# Nanobody substitutions against TusB

A histidine on a strand of TusB, a protein from Gammaproteobacteria, lay at the heart of the modelled site, ringed by aromatic side chains and a threonine from the nanobody. Beside it ran a target helix bearing exposed glutamates. All structures and effects on binding described here were computed, not measured.

Target sequence: MTLHLVTASPFSSPALEQCLAQLGDKDGILLLEDGVYALNAPSWQRRLNALNQPVYVLQSDCLARGMGESPALFHSVDMASVVELTLEYNNSLTWT

Starting nanobody: EVQLVESGGGLVQAGGSLRLSCVASGITLGDGTRAWYRQPPGNERDWVATIIRSRPHYADSVKGRFTVSRDNAKNTLYLQMNSLEPEDTATYYCWDDSNNIWGQGTLVTVSS

Backbone model:
């Protein structure tokens, strides 16, 4: 069980594509920093919504980028809950 | 076998309230991450609320009206829904992260 931290925008980096290629059945995805920009792309929203794995979004990074308080279809969480999520998974990987 | 069973759905007038329950059987879920989703008729499933340990999180559309909570002694997740609107009409599903399992859903219909 791996929590995948995606910190780079899919508009400028293959990070999210690479993450999806390694995604295990019981893994989760956390979008943070510029990774939250995936939510501005309808094609990425559709791909992420088709996953069986949970997708989390750090709310403060969305707000800092003008994306609203709870931008969507995904679990909008705060940093305290990010810490708790990292404790629920066996390990984490960061994709830049 | 691990199961999640939702209950408490029904027909309610706009402005009314309902409390949904999601009982887990086959395991004790503890303080793990659990969530509510909903699927409006003819539409895709939407995220509603998530509880991570004691920390609740809500979609913008329900913030201030809905409250997610859990009672670990009863192995139950709750969704208190207040000030219901016709747009809240949907089948509501609970979800458990640790087992990646879904309930069968409970229908909520809000009439104007």
């Amino acid at each position: 069980m791996t929590l995948h931290l995606v910190t780079a925008s899919p508009f400028s980096s293959p990070a999210l594509e690479q993450c999806l290629a390694q995604l295990g059945d019981k893994d989760g995805i956390l979008l943070l920093e510029d990774g939250v920009y995936a939510l501005n792309a309808p094609s990425w929203q559709r791909r992420l919504n088709a996953l069986n794995q949970p997708v989390y979004v750090l709310q403060s990074d969305c707000l800092a980028r003008g994306m609203g308080e709870s931008p969507a279809l995904f679990h909008s969480v705060d940093m305290a809950s990010v810490v708790e999520l990292t404790l629920e998974y066996n390990n984490s990987l960061t994709w830049t | 076998e691990v199961q999640l069973v939702e209950s408490g759905g029904g027909l309610v007038q706009a402005g009314g309230s309902l409390r949904l329950s999601c009982v887990a059987s086959g395991i004790t879920l503890g303080d793990g991450t659990r969530a509510w989703y909903r699927q409006p008729p003819g539409n895709e499933r939407d995220w509603v609320a998530t509880i991570i340990r004691s920390r609740p999180h809500y979609a913008d559309s329900v913030k201030g009206r809905f409250t997610v909570s859990r009672d670990n002694a009863k192995n139950t997740l709750y969704l208190q829904m207040n000030s219901l609107e016709p747009e809240d009409t949907a089948t509501y599903y609970c979800w458990d992260d640790s087992n990646n399992i879904w309930g069968q859903g409970t229908l909520v219909t809000v009439s104007s």

Residues are numbered sequentially along each chain, not by an antibody scheme. The histidine, H75, was surrounded by binder Y37, W47, T50 and W95. CDR2 lay along the target helix from A80 to L85, while T33 of CDR1 and D97 of CDR3 approached target E88. This nanobody served as the first working design.

## A35N

A35N was predicted to diminish binding sharply. The CDR1 alanine had only grazed target H75, and the mutant could not be placed reliably on TusB. The space beside the histidine may have been too tight for a larger, polar side chain.

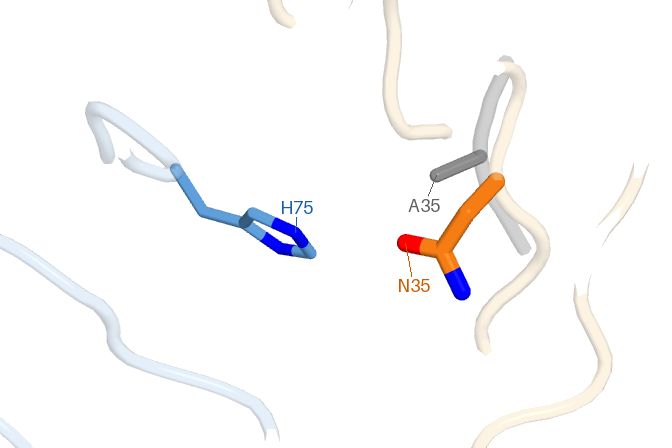
A35N beside target H75, with the old side chain in gray, the new one in orange and the target in blue. Dashes in these pictures mark polar contacts in a single prediction; some don't hold up in repeat predictions, and the text doesn't count them.

## I52F

Predicted binding fell steeply with I52F. The CDR2 isoleucine had rested against target S81, E84 and L85, whereas phenylalanine left no dependable model of the complex. This helix surface probably accommodated a compact aliphatic group more easily than a rigid ring.

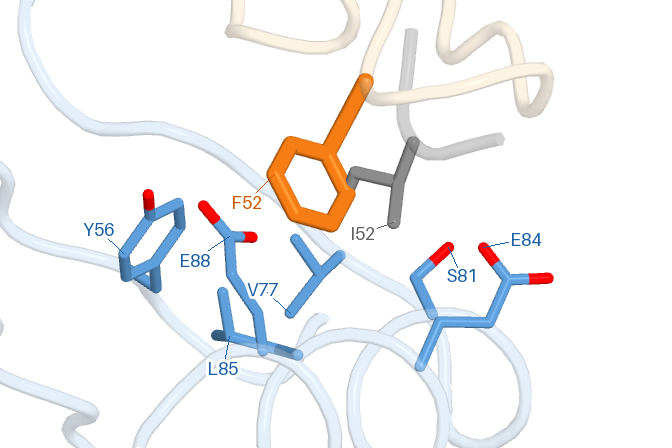
I52F with target residues including S81, E84 and L85.

## R55S

R55S, also in CDR2, was predicted to diminish binding. Arginine had lain against target A80 and S81, but serine only brushed S81. It was probably too short to cover the start of the helix.

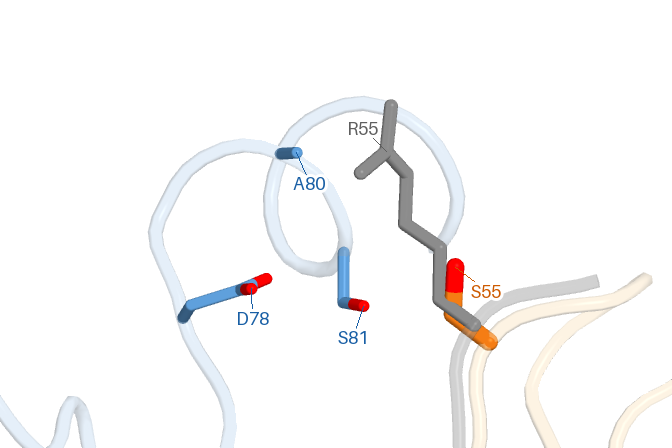
R55S near target D78, A80 and S81.

## T50V

The T50V mutant showed diminished binding in the prediction. The CDR2 threonine had touched target H75 and hydrogen-bonded to it. With valine, the nanobody adopted a different pose in which this position met target V83. Valine resembles threonine in shape but lacks its hydroxyl, so that bond may have helped set the binder's orientation.

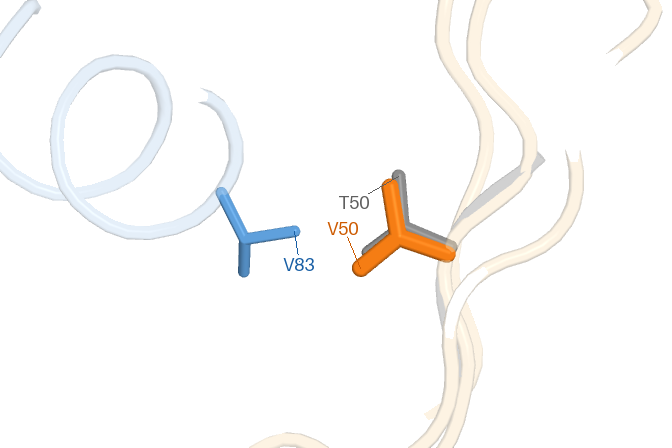
T50V and target V83, with the old binder laid onto the new pose.

## T50R/I52T

Together, T50R and I52T were predicted to diminish binding greatly. The original residues had engaged target H75 and the helix, respectively, and no trustworthy pose emerged without them. Crowding by arginine and the smaller nonpolar surface of threonine were both plausible causes, but could not be separated.

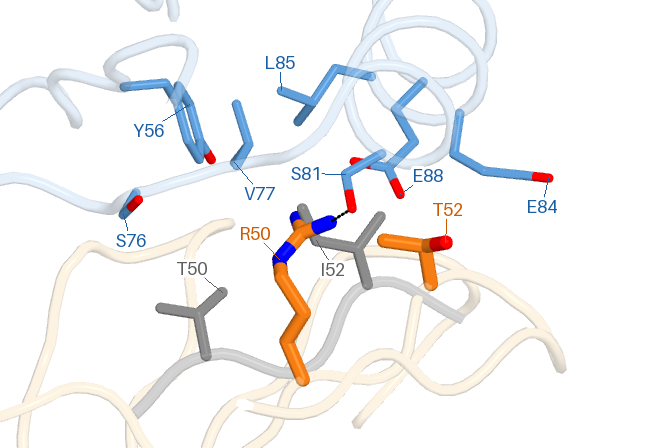
T50R/I52T with target residues including V77, S81, E84 and L85.

## T33H/W95Y

T33H/W95Y diminished computed binding. Histidine at binder position 33 hydrogen-bonded to target Y56 and E88 and leaned on L85 and E88, but lacked threonine's backbone bond to E88. In CDR3, tyrosine traded tryptophan's packing against target P54 and H75 for a bond to the backbone of N52. Binder D97 also met target P54 and no longer sat close to E88. The new contacts apparently failed to repay those lost, though neither substitution could be blamed alone.

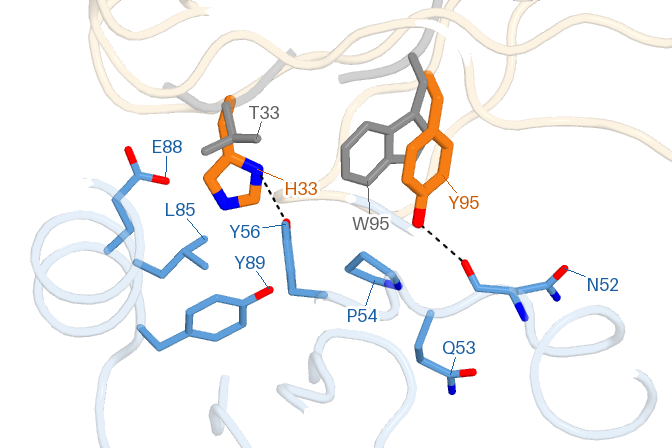
T33H/W95Y with target residues including N52, P54, Y56 and E88.

## R55N/H57N

R55N/H57N was predicted to boost binding, and the mutant became the working design. In CDR2, N55 preserved arginine's packing against target A80 and S81. N57 kept histidine's contact with target V77 and its hydrogen bond to S81, while its backbone partner shifted from S76 to D78. Elsewhere, binder Y37 gained a bond to the backbone of target L73, and the backbone of binder S98 bonded to target K26.

Compact, neutral amides may have suited this junction of strand and helix, with N55 reaching surface that serine had missed. The gain belonged to the pair, since neither was tested alone.

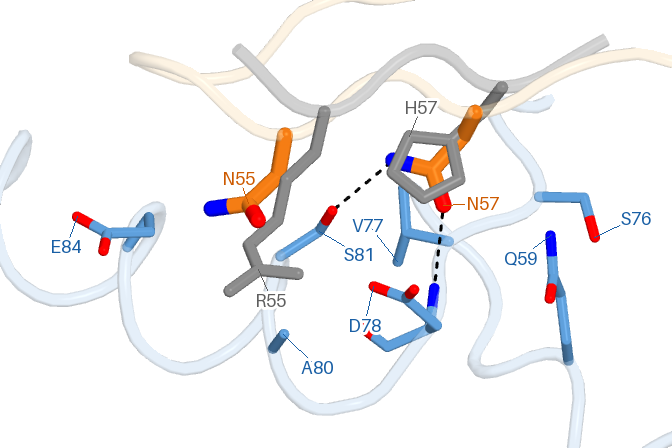
R55N/H57N with target residues including S76, V77, D78, A80 and S81.

## T33Y

A large loss of binding was predicted for T33Y. Threonine had held target E88 through both backbone and side chain, and the tyrosine mutant found no convincing placement. Its long aromatic side chain may have prevented that close approach.

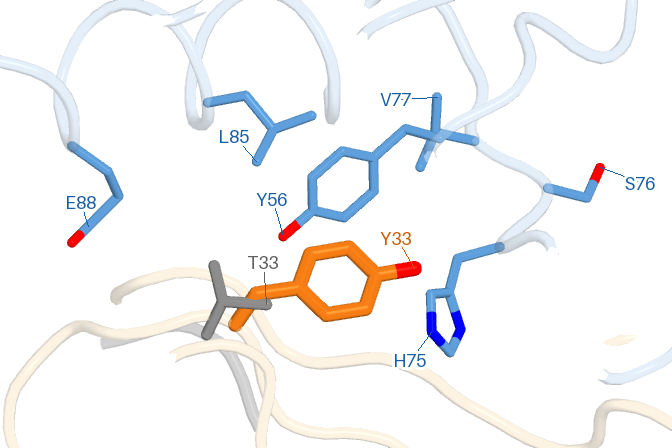
T33Y with target residues including Y56, H75, L85 and E88.

## T33V/R53F

T33V/R53F was expected to diminish binding severely. Valine touched target Y56 but gave up the hydrogen bonds to E88. Phenylalanine in CDR2 lay against target E84 and E88, without arginine's salt bridge to E84. Although binder D46 gained contact with target A72, depriving the glutamates of polar partners probably cost more.

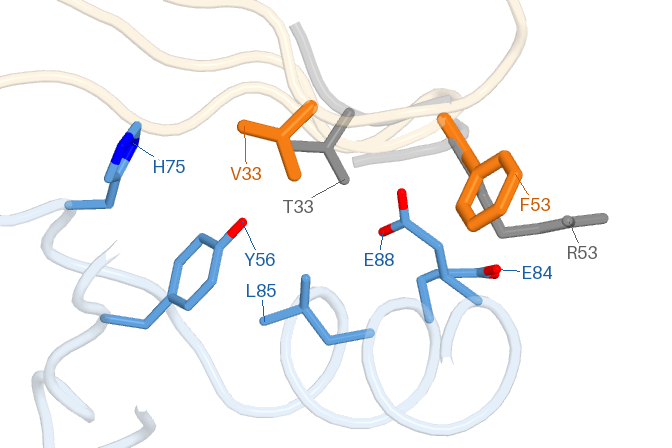
T33V/R53F with target residues including Y56, E84 and E88.

## T33D/N100R

Modelled binding dropped markedly with T33D/N100R. Aspartate bonded to target Y56, but replaced threonine's bonds to E88 with a nearby negative charge, even as binder D97 ceased to crowd that glutamate. Arginine in CDR3 kept asparagine's bond to the backbone of target N52 and added packing against N52 and Q53. The aspartate seemed the likelier cause, although it was not tested alone.

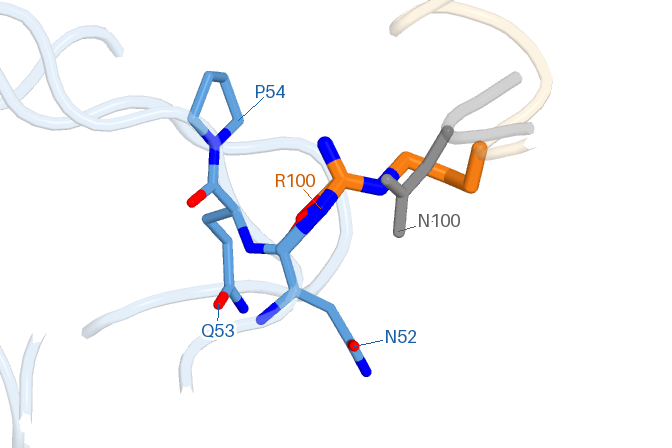
The N100R substitution beside target N52, Q53 and P54.

## I52H/N55V

Combining I52H with N55V greatly diminished predicted binding. The original side chains had covered target A80, S81, E84 and L85 between them, and the mutant's pose was too uncertain to interpret. A poor fit for a ring at position 52 would agree with I52F, but valine may also have contributed.

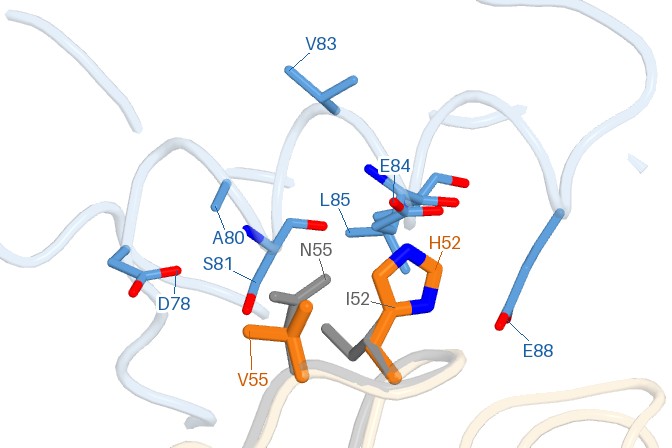
I52H/N55V laid onto the earlier design's pose, near target A80, S81, E84 and L85.

## D31K/A35Q

D31K/A35Q, both in CDR1, was predicted to diminish binding heavily. Position 31 only skimmed target E88 with either charge. Glutamine pressed against target H75 and hydrogen-bonded to it, and binder D97 gained contact with target P54. However, binder T50 lost its bond to H75, and T33 its bonds to E88. As with A35N, a larger residue beside the histidine appeared to disturb the surrounding fit.

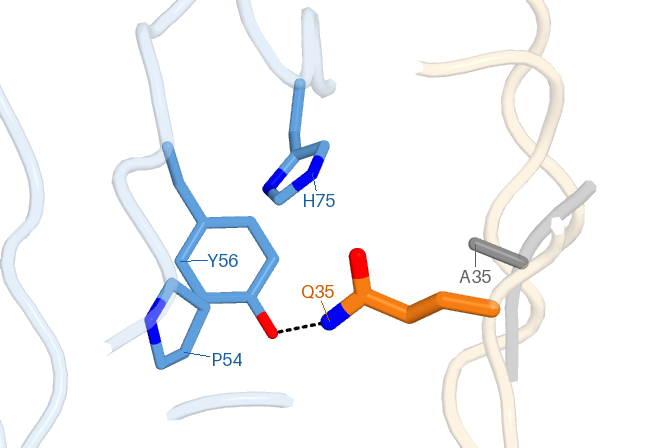
The A35Q substitution with target P54, Y56 and H75.

## D97Q

D97Q boosted predicted binding and was carried into the working design. The CDR3 aspartate had bonded to target Y56 and Y89 in the starting complex, but after R55N/H57N it showed only an unfavorable proximity to E88. Glutamine bonded to those tyrosines and rested against Y89. Removing the charge while extending a polar side chain probably outweighed the accompanying loss of bonds from binder Y37 and S98 to target L73 and K26.

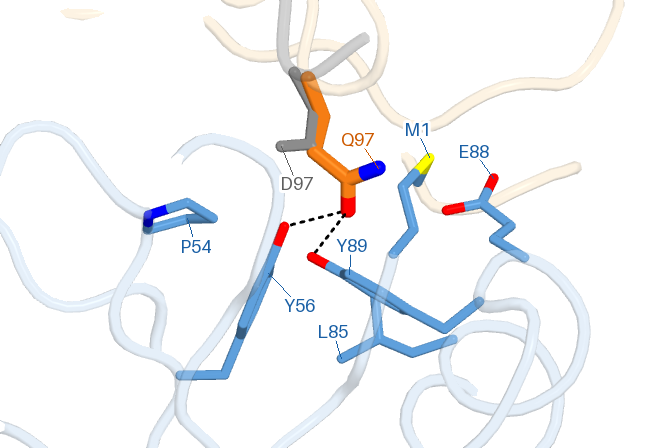
D97Q with target residues including Y56, E88 and Y89.

## N57D

Against the updated working design, N57D was predicted to diminish binding. Aspartate retained asparagine's contacts with target V77, S81 and the D78 backbone, and added one with S76. It also put a negative charge next to D78. With shape nearly unchanged, repulsion was the simplest inference.

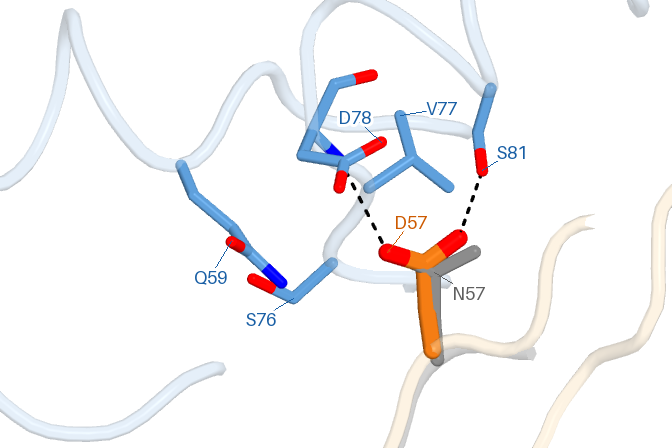
N57D with target residues including V77, D78 and S81.

## N55T/S98R

Computed binding declined with N55T/S98R. Threonine covered target A80 and S81 as asparagine had. In CDR3, serine had lacked a steady partner, and arginine made only glancing contact with target K26 and E88. Binder Q97 lost its packing against target Y89, but the contacts otherwise offered little explanation.

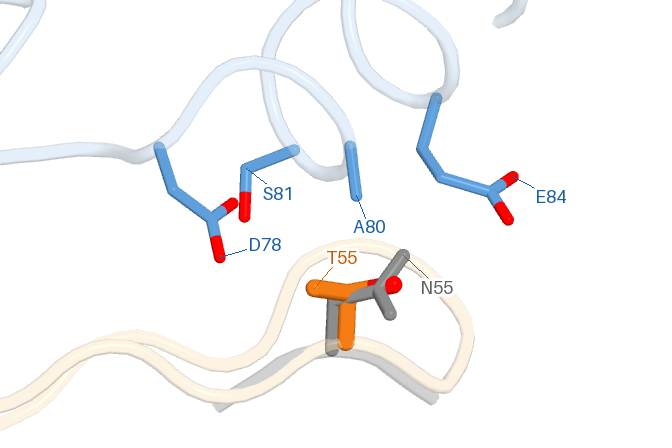
The N55T substitution near target D78, A80, S81 and E84.

## T33K

T33K was predicted to diminish binding drastically. Although lysine could in principle pair with target E88, it yielded no credible complex. An opposite charge was apparently no replacement for threonine's small size and close hydrogen bonding.

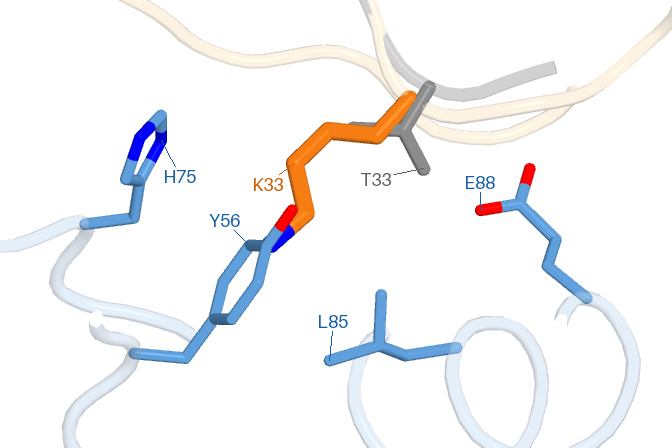
T33K laid onto the earlier design's pose, with target Y56, H75, L85 and E88.

## The final design and what the predictions favored

The best design overall was R55N/H57N/D97Q. Its predicted binding was far better than that of the starting nanobody, and its interface was modelled with moderate confidence.

Final nanobody: EVQLVESGGGLVQAGGSLRLSCVASGITLGDGTRAWYRQPPGNERDWVATIIRSNPNYADSVKGRFTVSRDNAKNTLYLQMNSLEPEDTATYYCWDQSNNIWGQGTLVTVSS

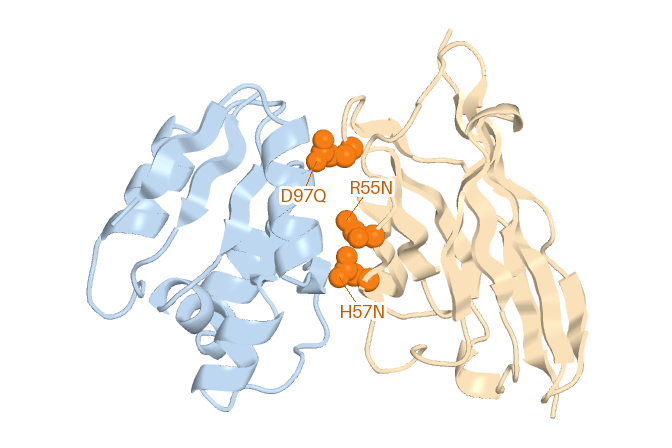
The final complex, with TusB in pale blue, the nanobody in pale orange and the side chains that differ from the start as orange spheres.

Around target H75, the predictions favored a small alanine at binder position 35 and a hydroxyl-bearing threonine at 50. Aromatic Y37, W47 and W95 completed that enclosure, although the first two were never varied and W95 changed only in a pair. Along the target helix, the favored binder residues were aliphatic I52 for packing and T33 for hydrogen bonding to E88. Binder R53 supplied a salt bridge to target E84, though its contribution was not isolated.

Rings at binder position 52, larger side chains at 35, serine at 55 and every tested replacement of T33 accompanied weaker predicted binding, sometimes alongside another substitution. The predictions favored neutral amides at 55, 57 and 97, which could pack or hydrogen-bond without placing a negative charge beside target D78 or E88.